# Mutations in a nanobody designed against a Geovibrionaceae DsrE family protein

Target, a DsrE family protein from Geovibrionaceae: MTDQTIVVHLSSDDPYKAGKAIRFAKRSLDHAEQSVIYLSAQGVKVVQRSSGGFTIPGTETNSLDAIREFLKDGGQIYAGKDCLKIFQIQPTDIIAGCEQADPAITFKYLMAENTKMISW

Starting nanobody, numbered sequentially along the chain: DVQLVESGGGSVQAGGSLRLSCAASGRTGGIFAMAWFRQAPGKEREFVVAIDLRDGGTSYADSVKGRFTISVDNAKDTVYLQMNSLKPEDTAVYYCAALAIRENEGRVSVYWGLGTQVTVSS

Predicted starting complex, target first:
């Protein structure tokens, strides 16, 4: 087990891209000290509760259930604050445990020595 | 493969203004965020401001909010930092940073400029 932080940047709500990003972030909890999902652009829709989520391709798992499990298991999720406003997503309509953030959060993580980031 | 070049630094009296520029060149197509950091002698490099180039969202450190403004010229791959009401504690080397996505792998890389000195005398 390493002291590594994995940051998954998700900018799309496409079920294939978002499903892969969520599964990668969940799997990263087993191999890294921290696993973080940063949502921007259309990706912020992925944590919108009222959407009902989607079935993650290649599984029988609902995306919102996977996100809740990720958070329960110690994962962290940040949703771009301005992106939420653009899509008119109210703070009360995002999954509990997700934080609202600005672009500074990605630079904060990348300045840490043991951080890797991958984007979908 | 991305090069960042800062300019516009210099010396100014407290209360004055400076405008920094950061020009990106090379393989710039994947850049999705840019930022300014600063480092004073004997201190750690600290965050100043960032902009998300896809939605225009910005974030400012509390110490500069209301005094500094970031803007971008998409046509020239250039970001600007307008610094007003400068204080001696703003004295530092200012660094430009960019986040870029590499094609085909989705990996995000961080690029740094060499920095430009800003000196604010009281």

All structures and changes in binding were computed rather than measured.

## Ala50→Phe

The first candidate replaced the nanobody's Ala50, a CDR2 residue that lay against target Pro103 and Phe107. Ala50→Phe was predicted to be a probable impairment, and the starting design remained the parent sequence. No reliable binding pose emerged. A methyl group already reached both target residues, so there was probably too little room for an aromatic ring.

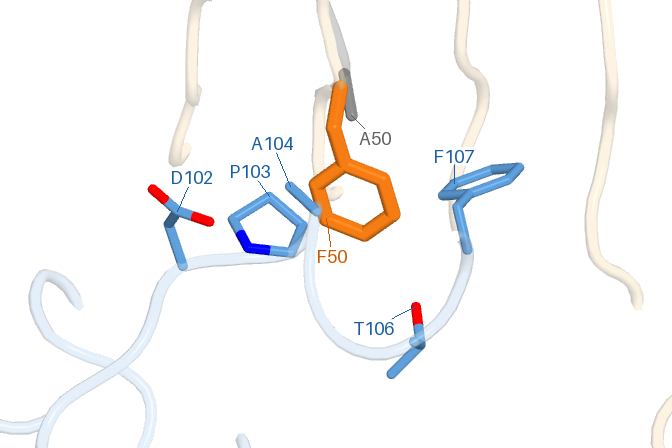
Ala50→Phe overlaid on the parent's pose near target Pro103 and Phe107, with the old side chain gray, the new one orange and target residues blue. Only one of the repeated predictions is pictured each time, with dashes for its possible hydrogen bonds; a bond that most other predictions lack is treated as absent in the text.

## Ala33→Tyr and Ser59→Asn

Nanobody Ala33 in CDR1 touched target Phe107, while Ser59 in CDR2 hydrogen-bonded to target Asp102 and rested against it and Pro103. With Ala33→Tyr and Ser59→Asn, the predicted hold on the target was looser, and the parent sequence was retained. The complex could not be modelled with confidence. Tyrosine may have crowded Phe107, or the longer asparagine may have misplaced the hydrogen bond.

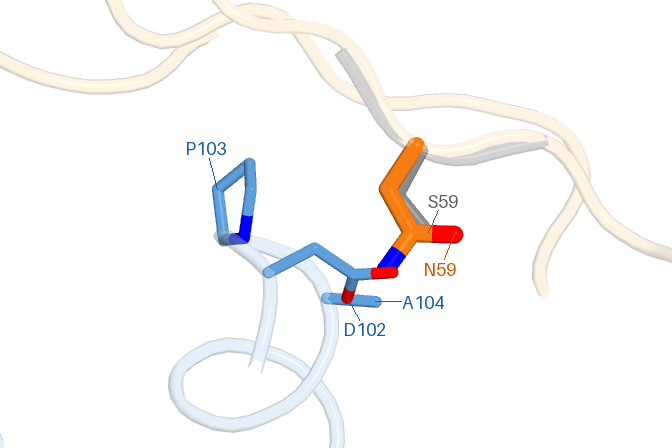
Ser59→Asn overlaid on the parent's pose beside target Asp102, Pro103 and Ala104.

## Val108→Pro

Val108 in CDR3 packed against Met117 on a target strand and shared a backbone hydrogen bond with it. Upon Val108→Pro, the complex was predicted to form less readily, and the mutation was discarded. The candidate had no dependable pose. Proline lacks an amide hydrogen and restricts the backbone, so it probably disrupted the pairing with the strand.

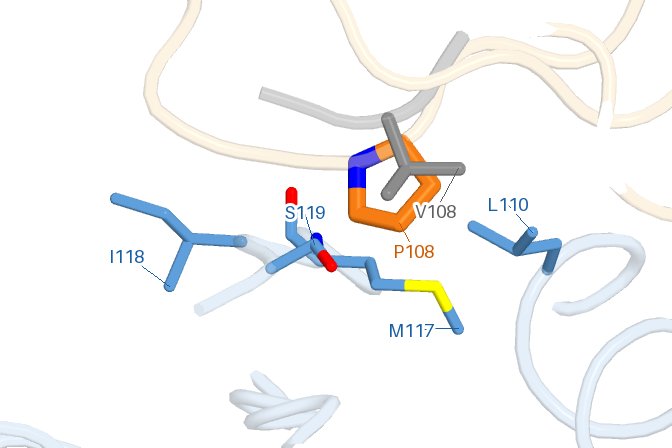
Val108→Pro overlaid on the parent's pose near target Met117, Ile118 and Ser119.

## Val110→Leu

Nanobody Val110 in CDR3 contacted the target's Leu110, a helix residue. Relative to the parent sequence, Val110→Leu strengthened the modelled association and was carried forward. The leucine kept that contact and also reached target Phe107 and Met111, while nanobody Leu99 gained a contact with target Thr106. The longer side chain probably covered this hydrophobic patch more fully.

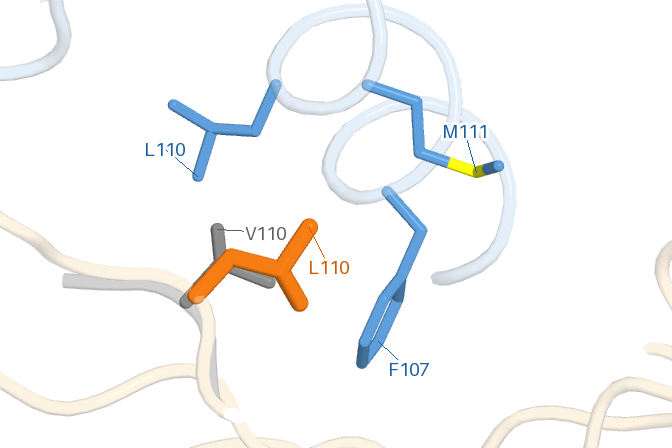
Val110→Leu with target Phe107, Leu110 and Met111.

## Met34→Ala, Asp52→Glu and Glu105→Thr

Met34 in CDR1 only grazed target Phe107, Asp52 in CDR2 lay against target Pro103, and Glu105 in CDR3 brushed target Ile118. With Met34→Ala, Asp52→Glu and Glu105→Thr, predicted binding went up, and this candidate became the parent sequence. Each new residue touched the target much as the old one had, so the contacts did not explain the gain or single out a mutation.

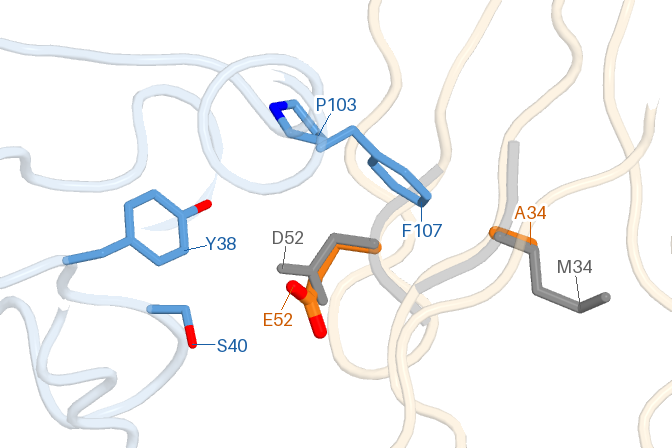
Asp52→Glu and Met34→Ala with target Tyr38, Ser40, Pro103 and Phe107.

## Gly57→Met and Val108→Asn

Gly57 in CDR2 made marginal contact with target Asp82 and Pro103, and Val108 was paired with target Met117. Gly57→Met with Val108→Asn was computed to be a probable impairment, and a large one, so neither was kept. No trustworthy pose was obtained. A polar asparagine may have suited Met117 poorly, as valine offered both a hydrophobic surface and a preference for strand geometry, but the long methionine at position 57 could also have been responsible.

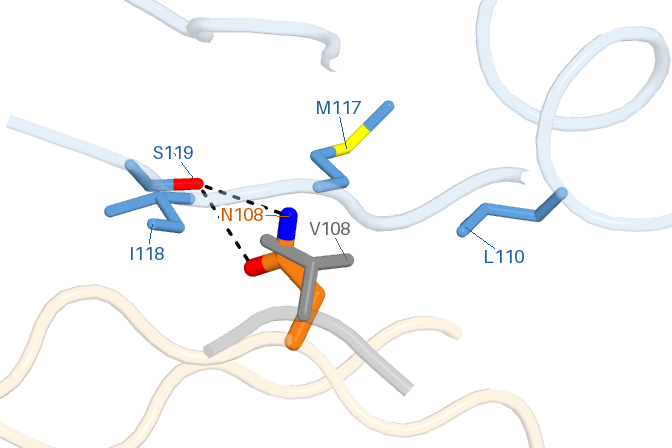
Val108→Asn with target Leu110, Met117, Ile118 and Ser119.

## Ala33→Arg and Ser59→His

This candidate again altered nanobody Ala33, next to target Phe107, and Ser59, the hydrogen-bond partner of target Asp102. With Ala33→Arg and Ser59→His, the predicted hold was far looser, and the parent sequence stood. The binding mode was left uncertain. As with the tyrosine and asparagine pair, two small side chains had been enlarged, which suggested crowding at one or both sites. Burying arginine's charge may have added a further cost.

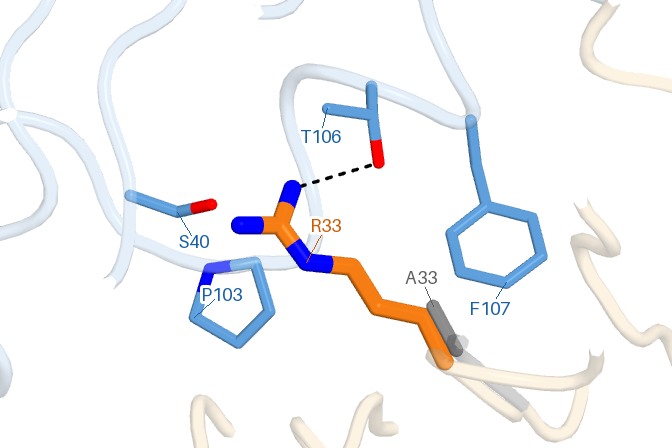
Ala33→Arg with target Ser40, Pro103, Thr106 and Phe107.

## Asp55→Phe

Asp55 in CDR2 rested against target Cys83. Upon Asp55→Phe, the complex was predicted to form more readily, and the mutation entered the parent sequence. The ring retained Cys83 and added target Ala41, Ile86 and Phe87. This largely nonpolar surface probably favored an aromatic side chain over a short carboxylate, which is costly to remove from water.

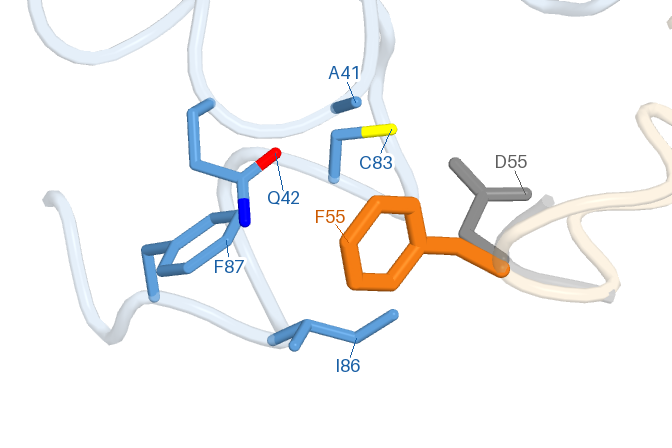
Asp55→Phe with target Ala41, Gln42, Cys83, Ile86 and Phe87.

## Gly57→Pro

Nanobody Gly57, which scarcely reached target Asp82 and Pro103, was next mutated alone. Gly57→Pro strengthened the predicted association relative to the parent sequence and was adopted. Proline packed against both residues. Nearby, nanobody Glu52 gained a contact with target Tyr38, and Phe55 lost its contact with target Cys83. The compact ring probably filled a small gap and stiffened CDR2 in a shape suited to the target.

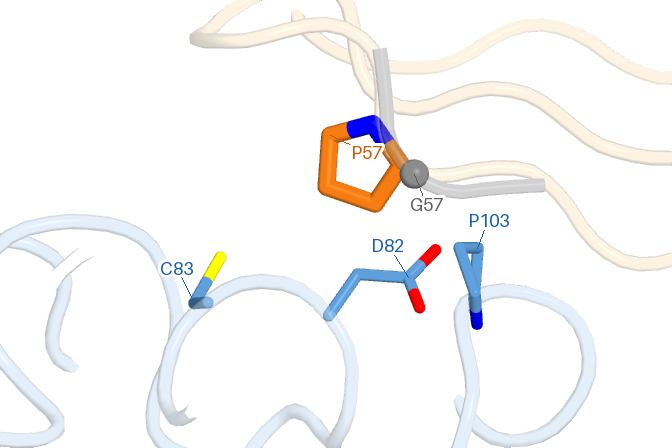
Gly57→Pro with target Asp82, Cys83 and Pro103.

## Arg102→Asp and Gly106→His

In CDR3, Arg102 had no persistent target contact, and Gly106 formed a backbone hydrogen bond with target Ser119. For Arg102→Asp with Gly106→His, computed binding was up, and both were carried forward. His106 preserved that bond, made another to the Ser119 backbone and lay against target Trp120, while nanobody Asp102 stayed clear of the target. The histidine contacts offered a plausible explanation, although an effect of the charge reversal could not be excluded.

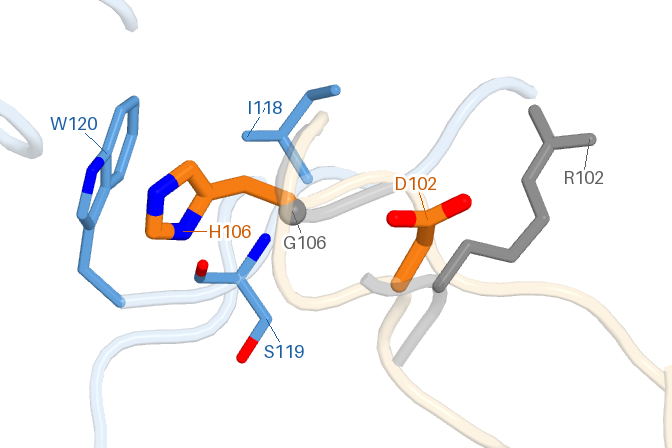
Gly106→His and Arg102→Asp with target Ile118, Ser119 and Trp120.

## Ala35→Ile, Arg54→Asn and Pro57→Ala

Ala35 in CDR1 touched target Phe107. In CDR2, Arg54 by now hydrogen-bonded to target Gln42 rather than its original partner Ser11, and Pro57 sat against target Asp82 and Pro103. Ala35→Ile, Arg54→Asn and Pro57→Ala together amounted to a probable large impairment in predicted binding and were rejected.

Ile35 still met Phe107, but Asn54 had no stable contact and Ala57 only skimmed target Cys83 and Ile86. Nanobody Ala33 lost Phe107, and Glu52 lost Tyr38 and Pro103. New contacts from nanobody Phe47 and Ser59 apparently did not compensate. Loss of arginine's reach, loss of proline's rigidity and added bulk at position 35 could each have contributed.

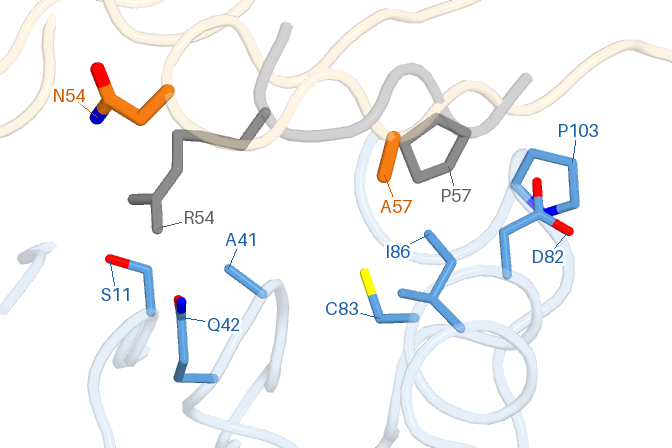
Pro57→Ala and Arg54→Asn with target residues including Gln42, Asp82, Cys83, Ile86 and Pro103.

## Phe55→His, Thr58→Leu and Ile101→His

In CDR2, Phe55 covered target Ala41, Gln42, Ile86 and Phe87, and Thr58 lightly touched target Asp82 and Pro103. Ile101 in CDR3 lay against target Ser119. With Phe55→His, Thr58→Leu and Ile101→His, the modelled hold was much looser, and the parent sequence was unchanged.

His55 retained only Ala41, whereas Leu58 and His101 kept their predecessors' contacts. A few contacts appeared elsewhere, but nanobody Glu52, Arg54 and Leu99 lost theirs with target Tyr38, Gln42 and Thr106, respectively. A smaller, more polar ring at position 55 was a likely contributor, consistent with the earlier preference for phenylalanine over aspartate, though it was not tested alone.

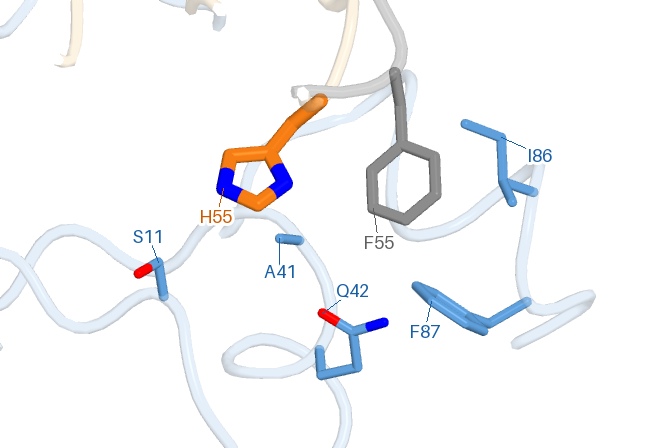
Phe55→His with target Ala41, Gln42, Ile86 and Phe87.

## Phe32→Tyr

Phe32 in CDR1 packed against His9 on a target strand. Upon Phe32→Tyr, the complex was predicted to form about as readily, and the parent sequence kept phenylalanine. Tyrosine maintained the His9 contact, while nanobody Val108 gained target Ser119 and Leu99 lost target Leu110. The shared ring probably did the same work, and the hydroxyl found no hydrogen-bond partner on the target.

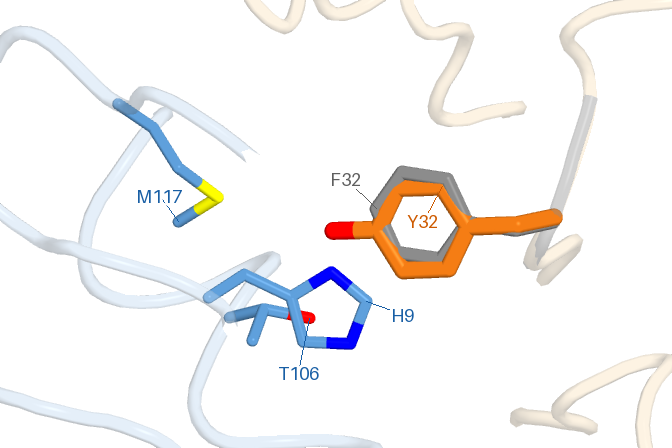
Phe32→Tyr with target His9, Thr106 and Met117.

## Phe32→Thr, Pro57→Val and Ser59→Tyr

Nanobody Phe32 contacted target His9, Pro57 contacted target Asp82 and Pro103, and Ser59 hydrogen-bonded to target Asp102. Relative to the parent sequence, Phe32→Thr, Pro57→Val and Ser59→Tyr greatly weakened the predicted association and were not retained.

Thr32 no longer held any steady contact, and Val57 kept proline's partners. Tyr59 spread over target Asp102, Pro103 and Ala104 but lacked the hydrogen bond. Nanobody Ala50 lost Pro103, and Glu52 lost both its packing and a hydrogen bond with target Tyr38. Broader contact at position 59 apparently could not offset these losses, although the three effects were not separable.

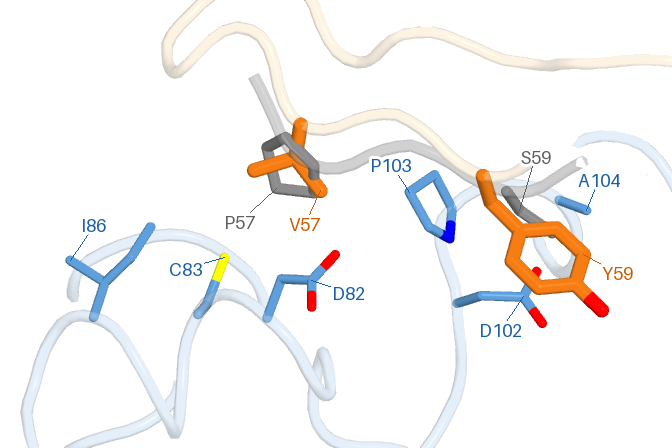
Ser59→Tyr and Pro57→Val with target residues including Asp82, Asp102, Pro103 and Ala104.

## Ala33→Leu and Ala97→Met

Ala33 in CDR1 and Ala97 in CDR3 both touched target Phe107. With Ala33→Leu and Ala97→Met, predicted binding was sharply down, and the parent sequence was kept. Both new residues still met Phe107, as now did nanobody Phe47, but Ala35 lost it. Nanobody Ala50 and Glu52 also lost their packing with target Pro103 and Tyr38, respectively. The alanines probably lined a recess for Phe107 that one or both larger side chains overfilled, despite being hydrophobic.

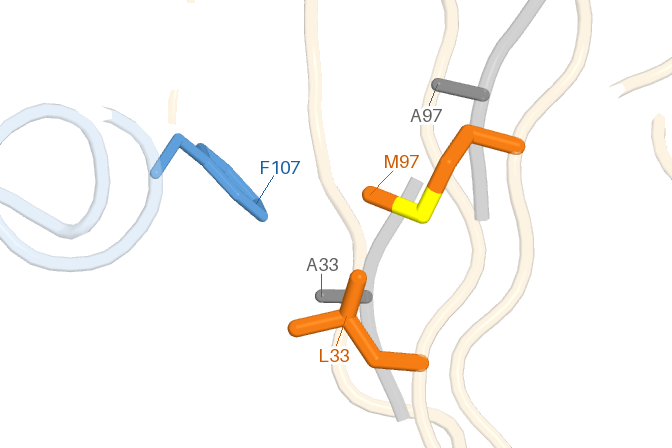
Ala33→Leu and Ala97→Met with target Phe107.

## The final design

The best design overall was the candidate that introduced Arg102→Asp and Gly106→His. It also carried Met34→Ala, Asp52→Glu, Asp55→Phe, Gly57→Pro, Glu105→Thr and Val110→Leu. It was predicted to bind far better than the starting nanobody, with a confidently modelled interface.

Final sequence: DVQLVESGGGSVQAGGSLRLSCAASGRTGGIFAAAWFRQAPGKEREFVVAIELRFGPTSYADSVKGRFTISVDNAKDTVYLQMNSLKPEDTAVYYCAALAIDENTHRVSLYWGLGTQVTVSS

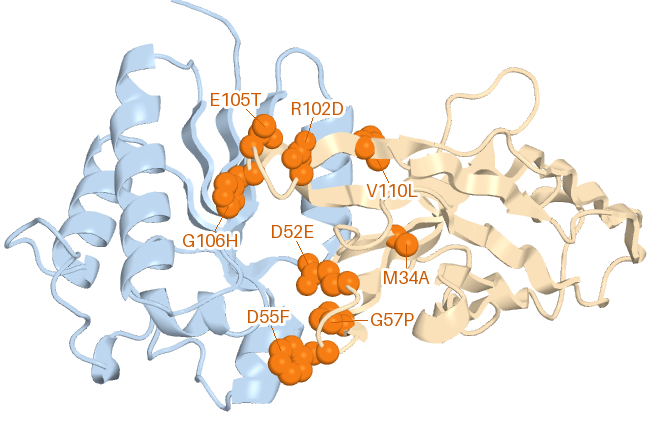
The final complex, with the target pale blue, the nanobody pale orange and side chains that differ from the starting design as orange spheres.

## What the predictions favored for this target

The interface centered on the target helix bearing Pro103, Phe107, Leu110 and Met111. The predictions favored alanine at nanobody positions 33, 35, 50 and 97, around Phe107. Every candidate that enlarged one of these fared worse, although only position 50 was tested alone. Larger hydrophobic residues covered the rest of the helix: Leu99, the framework residues Phe37, Phe47 and Trp112, and position 110, where leucine outperformed valine.

In CDR2, the predictions favored phenylalanine at position 55 against target Ala41, Ile86 and Phe87, and proline at 57 against target Asp82 and Pro103. Nanobody Glu52, Arg54 and Ser59 supplied hydrogen bonds to target Tyr38, Gln42 and Asp102, respectively, though none was assessed in isolation. In CDR1, either phenylalanine or tyrosine at position 32 suited target His9.

CDR3 was favored to keep its backbone pairing with the target strand, through Val108 at Met117 and His106 at Ser119, with the histidine also reaching Trp120. The predictions argued against bulk around target Phe107 and proline at nanobody position 108. Less conclusively, they disfavored polar residues at nanobody positions 55 and 108, loss of the ring at 32 and larger replacements for Ser59.